Minibinder design against lumazine protein

The starting design is a 73-residue minibinder that sits against lumazine protein mainly through its β-strands. All structures and outcomes here are computed predictions, untested by experiment.

Target sequence: MFKGIVQGVGIIKKISKNDDTQRHGITFPKDILDSVEKDTVMLVNGCSVTVVRITGDVVYFDIDQAINTTTFRKLEVGNKVNLEVRPGFGSLLGKGALTGNIKGVATVDNITEEEDLLKVYIKIPKDLIENISSEDHIGINGVSNSIEEVSNDIICINYPKNLSITTNLGTLETGSEVNVETLNVSNEW

Starting binder sequence: MVRVRAEVKLEDGRLVELEFDIPESYFNIKRNQAVLIVQTAKDLDGKEEYKILVDVYKLRDGKYSITVAAKPL

On binder strand 3, Asn32 and Ala34 hydrogen bond to the target around its Ser48, Thr50 and Asn101, while binder Leu36 and Val38 lie against target Val185. Strands 4 and 5 meet target Met1, Arg86 and the terminal Trp189, with a salt bridge from binder Asp55 to that arginine. Strand 1 and the following loop reach target Gly90 and Leu92. Each candidate is built on the current lead, initially this design.

Candidate 1. V38Y replaces a strand 3 valine that rests against target Val185 and Glu188. Per the model, binding moves downward, and the current lead stays. The candidate cannot be placed on the target with confidence, so there are no new contacts to read. A tyrosine ring may be too bulky where the compact valine meets the target's helix.

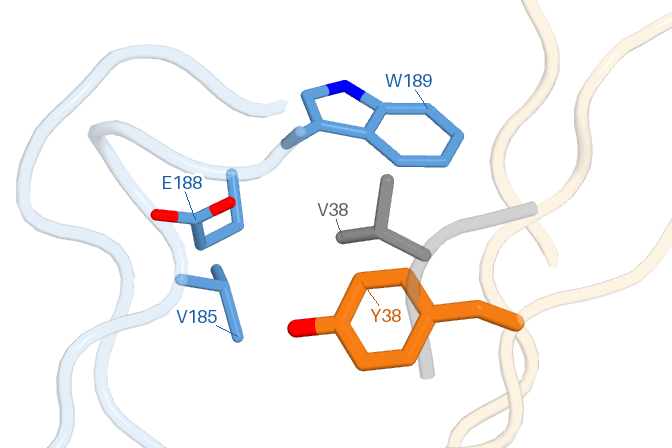
V38Y beside target Val185, Glu188 and Trp189, with the old side chain in gray, the new one in orange and target residues in blue. These views use one predicted model apiece and draw its polar contacts as dashes; the text goes by what most predictions agree on, which may be fewer bonds.

Candidate 2. K47G/Y57H/R60S changes a loop lysine with no steady target contact, a strand 4 tyrosine touching target Val41, Ser48 and Arg86, and a loop arginine touching target Val52. The predicted binding verdict is unfavorable, and the set is dropped. No reliable binding arrangement emerges. Glycine may loosen its loop, or serine may lack the arginine's reach, but the effects cannot be separated.

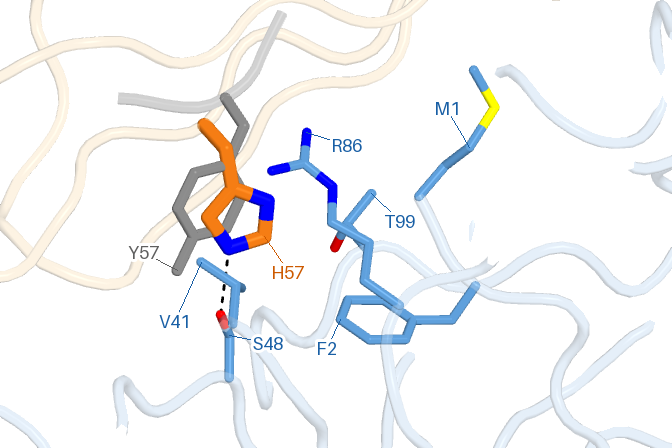
Y57H with target residues including Val41, Ser48 and Arg86.

Candidate 3. L53Q puts an amide in place of the strand 4 leucine lying against target Met1 and Trp189. Relative to the current lead, it is predicted to bind far worse and is discarded. Its position on the target is uncertain. Methionine and tryptophan offer largely nonpolar surfaces, so glutamine probably gives up hydrophobic contact while burying a polar group without a good partner.

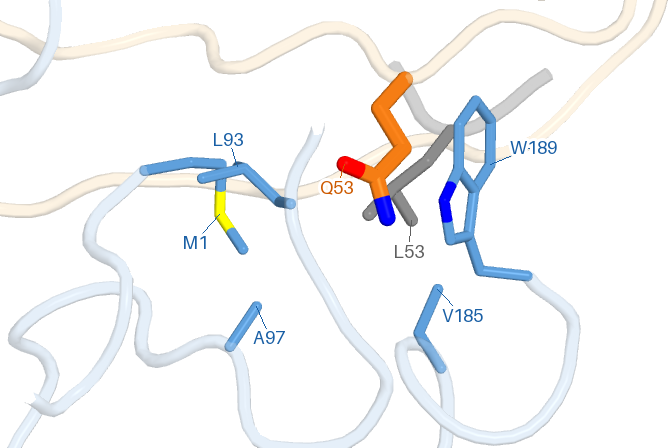
L53Q among target Met1, Leu93, Ala97, Val185 and Trp189.

Candidate 4. K51R/V54W/V68Y alters strands 4 and 5. Binder Lys51 hydrogen bonds to the backbone of target Glu188 and leans on target Trp189, while both valines only graze target Met1. Modelled binding falls, leaving the current lead in place. The model settles on no clear complex. Arginine keeps the charge but changes the hydrogen-bonding geometry, and the added aromatics may crowd the binder's own fold; any of these could contribute.

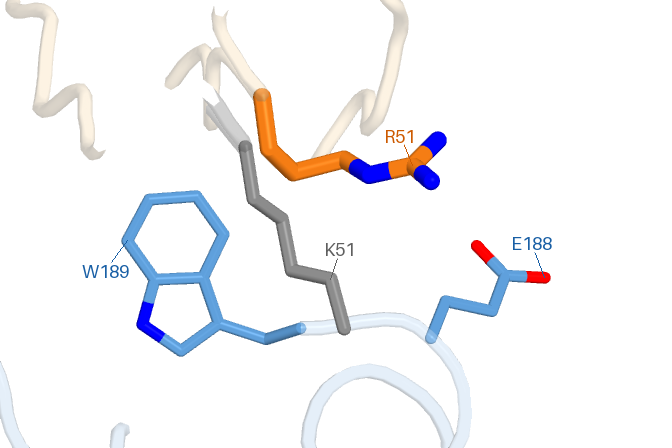
K51R next to target Glu188 and Trp189.

Candidate 5. K51N changes only that lysine, the partner of target Glu188 and Trp189. The computed verdict on binding is strongly unfavorable, and lysine stays. There is no dependable placement to inspect. Asparagine is neutral and probably too short to lie along the tryptophan while reaching the backbone. Positive charge may also suit this acidic end of the target chain.

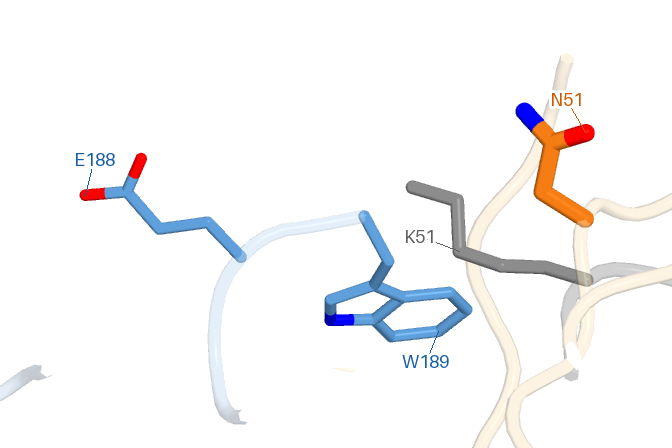
K51N next to target Glu188 and Trp189.

Candidate 6. E11L/R31N/A34Y changes a loop glutamate touching target Leu92, a loop arginine grazing target Gln65, and the strand 3 alanine whose backbone bonds to target Asn101. It is expected to bind about as well as the current lead and is not kept. The binder now sits differently. Its Tyr34 contacts target Phe2 and Val41 and hydrogen bonds to target Ser48 and the Thr99 backbone. Binder Leu11 meets target Lys95 through packing and a backbone hydrogen bond, and binder Asn31 brushes target Asp39. One arrangement seems to be traded for another of similar worth.

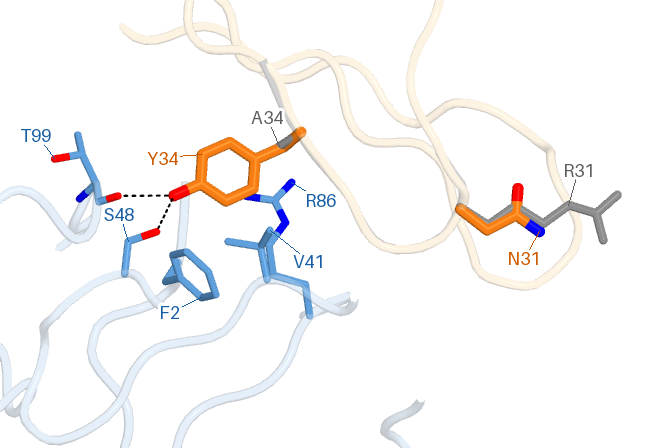
A34Y and R31N, with the old binder laid onto the new pose and target Phe2, Val41, Ser48, Arg86 and Thr99 drawn.

Candidate 7. K71Y replaces the strand 5 lysine that lies against target Trp189 and hydrogen bonds to its backbone. Per the model, binding moves downward, and the change is dropped. The complex is too uncertain to show new contacts. Although tyrosine could in principle stack with tryptophan, a flexible, positive side chain probably suits the target's C-terminus better.

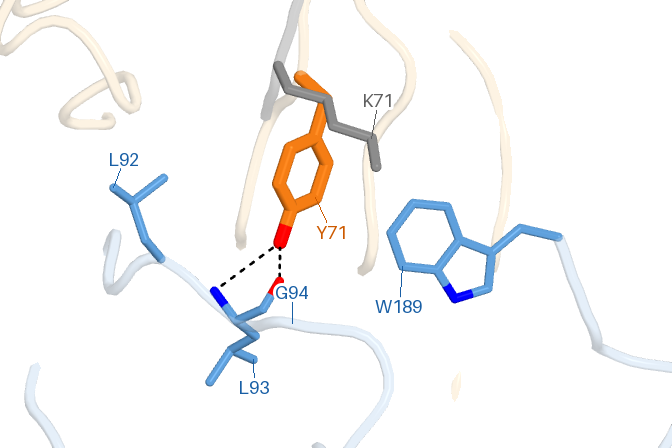
K71Y near target Leu92, Leu93, Gly94 and Trp189.

Candidate 8. L10I swaps in an isomer of the strand 1 leucine, which only skims target Leu92. The predicted binding verdict is neutral, and leucine stays. Isoleucine skims target Ser91 instead. Binder Glu11 and Thr67 gain contact with target Ser91 and Phe89, respectively, while binder Val38 and Tyr57 lose target Glu188 and Ser48. These shifts may offset each other.

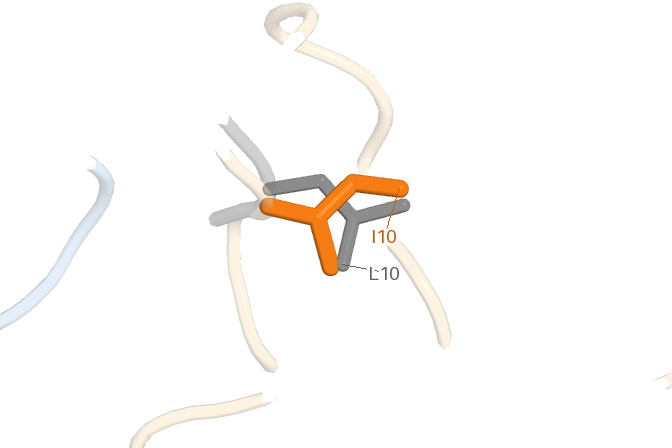
L10I, with no target residue close enough to be drawn.

Candidate 9. A34L/L36Y/K71V changes the alanine bonded to target Asn101, the strand 3 leucine nestled against target Thr99, Leu183 and Val185, and the lysine on target Trp189. Relative to the current lead, it is predicted to bind worse and is set aside. No trustworthy placement results. Crowding along strand 3 and loss of the lysine's hydrogen bond are both plausible causes.

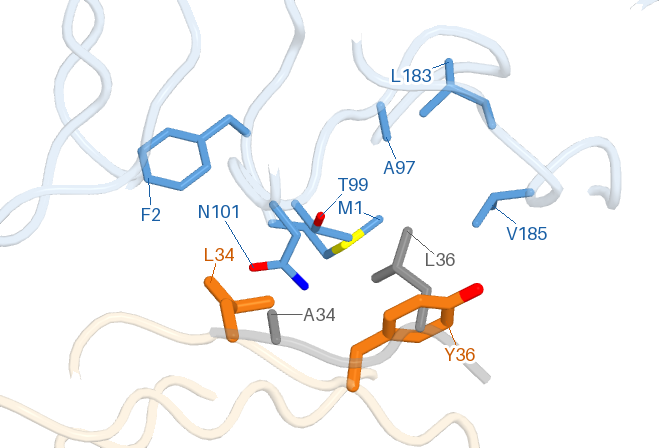
L36Y and A34L with target residues including Thr99, Asn101, Leu183 and Val185.

Candidate 10. T67L replaces a strand 5 threonine in only marginal contact with target Met1 and Arg86. Modelled binding moves upward, and this becomes the current lead. The leucine fits against target Met1, Arg86, Pro87 and Phe89. Its longer, nonpolar side chain probably fills a space that threonine leaves open, covering hydrophobic surface on the target's loop.

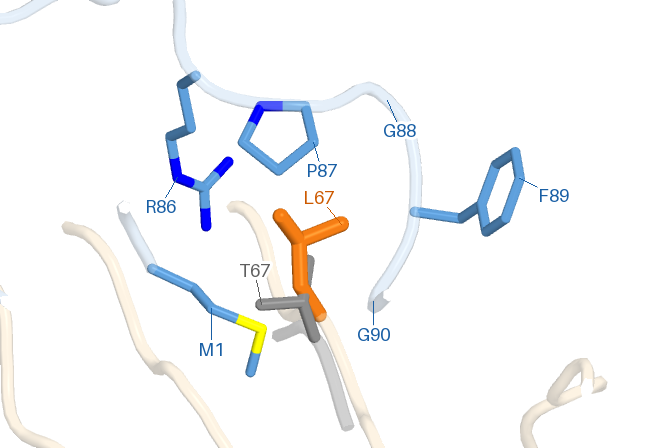
T67L with target Met1 and the loop from Arg86 to Gly90.

Candidate 11. S65D changes a strand 5 serine that hydrogen bonds to target Arg86 through both backbone and side chain. The computed binding verdict is neutral, so the current lead stands. Aspartate keeps the backbone bond and forms a salt bridge with that arginine. Binder Arg60 gains a salt bridge to target Asp62, while binder Glu11 leaves target Leu92. The cost of stripping water from the charges may cancel the benefit of pairing them.

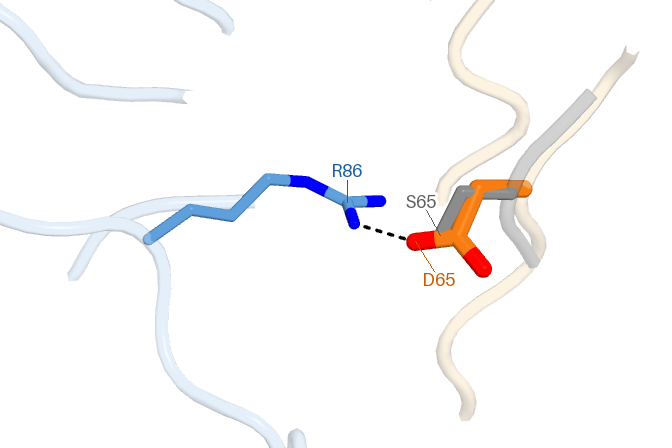
S65D beside target Arg86.

Candidate 12. R31P/A34S/Y57H changes the arginine near target Gln65, the alanine bonded to target Asn101, and the tyrosine on target Val41, Ser48 and Arg86. By the model, it probably binds the same as the current lead, and it is not kept. Proline still just brushes Gln65, serine keeps the backbone bond and adds contact with target Thr99, and histidine retains Val41 and Arg86. Strand 1 gains contact with target Phe89 and Gly90, but losses include binder Gln33 on target Asn101 and binder Leu67 on target Met1. Gains and losses appear to balance.

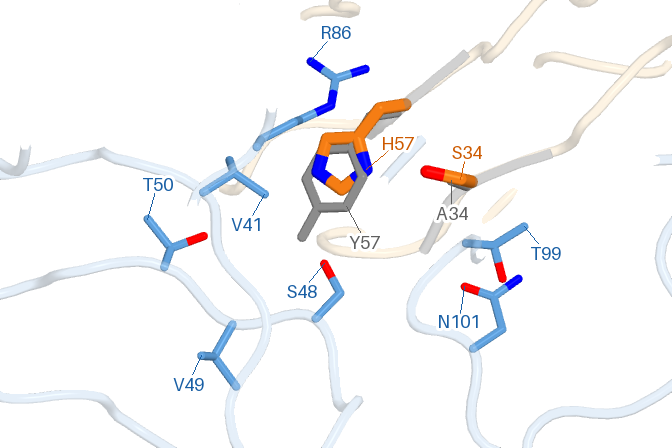
Y57H and A34S with target residues including Val41, Ser48, Arg86, Thr99 and Asn101.

Candidate 13. Q33R replaces the strand 3 glutamine resting against target Asn101. Predicted binding drops sharply, and glutamine stays. The model finds no convincing way to seat the binder. A longer, charged side chain may disturb the hydrogen bonds made by neighboring binder Asn32 and Ala34, though the old contact alone does not explain so large a loss.

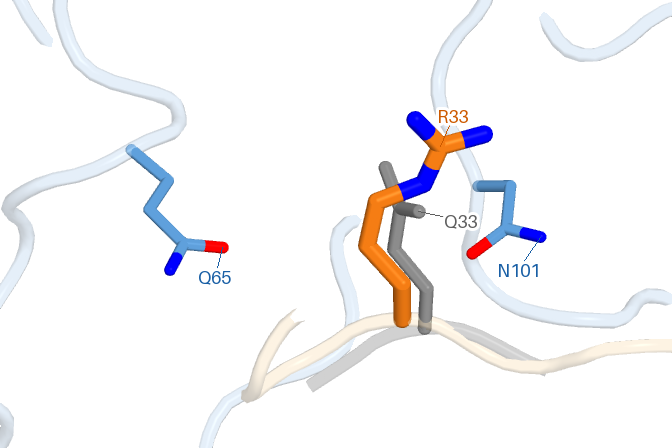
Q33R near target Gln65 and Asn101.

Candidate 14. V8S/A34S/S65D changes a strand 1 valine with no steady target contact, the alanine bonded to target Asn101, and the serine bonded to target Arg86. The predicted binding verdict is favorable, and all three join T67L in the current lead. Binder Ser34 adds a hydrogen bond to the backbone of target Thr99, and binder Asp65 forms a salt bridge with target Arg86. Binder Ser8 only grazes the target's Phe89 to Ser91 stretch, but its neighbors Glu7 and Lys9 now touch target Phe89, and Lys9 bonds backbone to backbone with target Gly90. Binder Leu53 loses target Met1. Closer pairing with the target loop may help, but no single change can take the credit, and S65D alone is neutral.

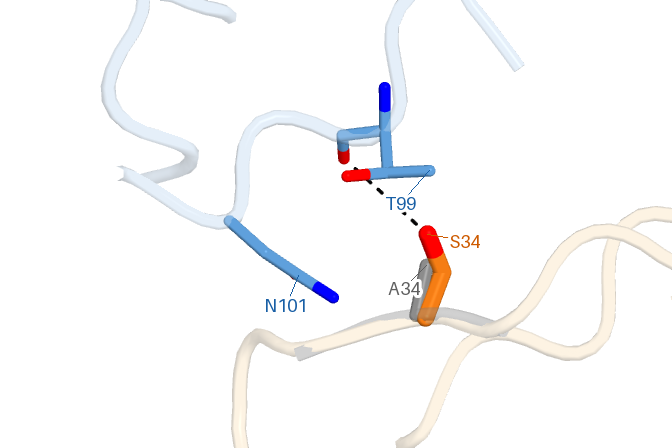
A34S beside target Thr99 and Asn101.

Candidate 15. Y57H, now on its own, replaces the tyrosine against target Val41, Ser48 and Arg86. Relative to the current lead, it is predicted to bind better and is carried forward. Histidine keeps Val41 and Arg86 and gives up Ser48. Binder Ser34 trades its hydrogen bond to target Thr99 for packing, and binder Glu7 and Leu15 lose target Phe89. These contacts do not clearly explain the gain. A smaller ring may fit more easily, a benefit perhaps hidden in candidates 2 and 12 by their other sequence differences.

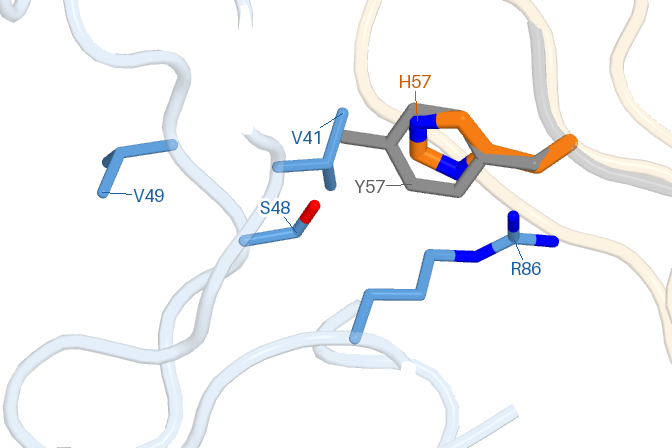
Y57H with target Val41, Ser48, Val49 and Arg86.

Candidate 16. E7K reverses the charge of a strand 1 glutamate that just reaches target Gly90. Per the model, binding moves neither up nor down, and glutamate stays. Lysine makes only glancing contact with target Phe89 and Gly90. Binder Leu15 replaces Lys9 against target Phe89, while binder Gln33 and Leu36 lose target Asn101 and Leu183, respectively. Charge seems to matter little at this peripheral position.

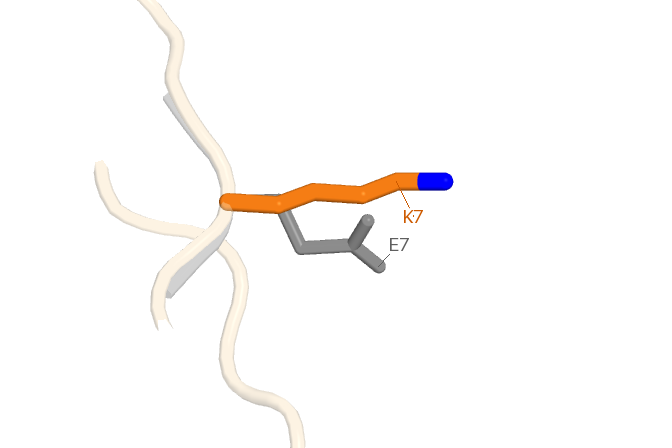
E7K, with no target residue near enough to be drawn.

Candidate 17. H57W enlarges the histidine lying against target Val41 and Arg86. The computed binding verdict is strongly unfavorable, and histidine stays. Tryptophan touches both residues and also target Ser48. Binder Lys9 loses target Phe89 and Ser91, and its backbone bond to target Gly90 gives way to simple contact, although binder Glu7 and Leu15 regain Phe89. The bulky ring may shift the binder enough to disturb strand 1, consistent with histidine also outperforming tyrosine.

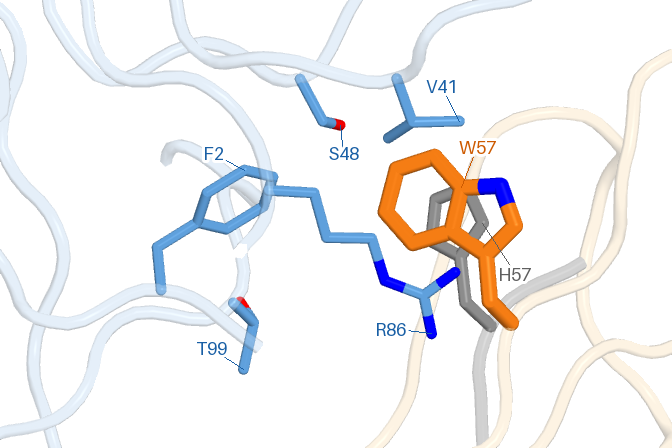
H57W among target Phe2, Val41, Ser48, Arg86 and Thr99.

The best design overall is candidate 15, carrying V8S/A34S/Y57H/S65D/T67L. It is predicted to bind far better than the start, with moderate confidence in the modelled interface.

Final binder sequence: MVRVRAESKLEDGRLVELEFDIPESYFNIKRNQSVLIVQTAKDLDGKEEYKILVDVHKLRDGKYDILVAAKPL

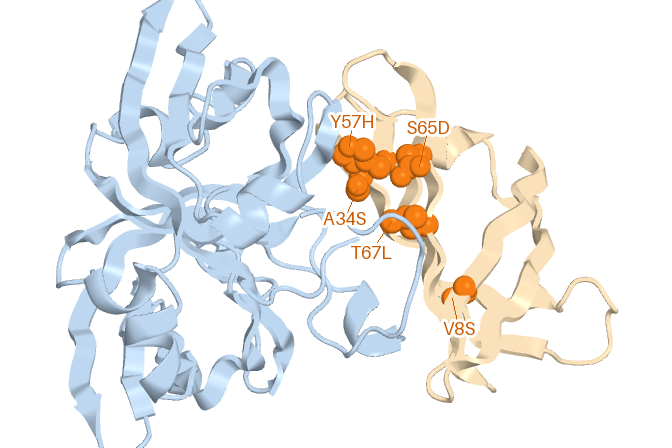
The whole final complex, with the target in pale blue, the binder in pale orange and side chains that differ from the start as orange spheres.

The predictions favor a binder with nonpolar side chains flanked by polar anchors. Binder Leu53 covers target Trp189, binder Leu67 fits against target Met1 and the Arg86 to Phe89 loop, and binder Leu36 and Val38 meet target Val185. Long, positive lysines at binder positions 51 and 71 hold the target's C-terminal end. Around target Arg86, the favored design has aspartates at binder positions 55 and 65 and the small ring of histidine at 57. Binder Asn32, Gln33 and Ser34 line the polar patch of target Ser48, Thr50 and Asn101, while the backbone of binder Lys9 pairs with target Gly90. Binder Ser8, Ser34 and Asp65 are supported only as a group.

On the binder, the predictions argue against polar glutamine at 53, short asparagine at 51, arginine at 33, tryptophan at 57, and tyrosine at 38 or 71.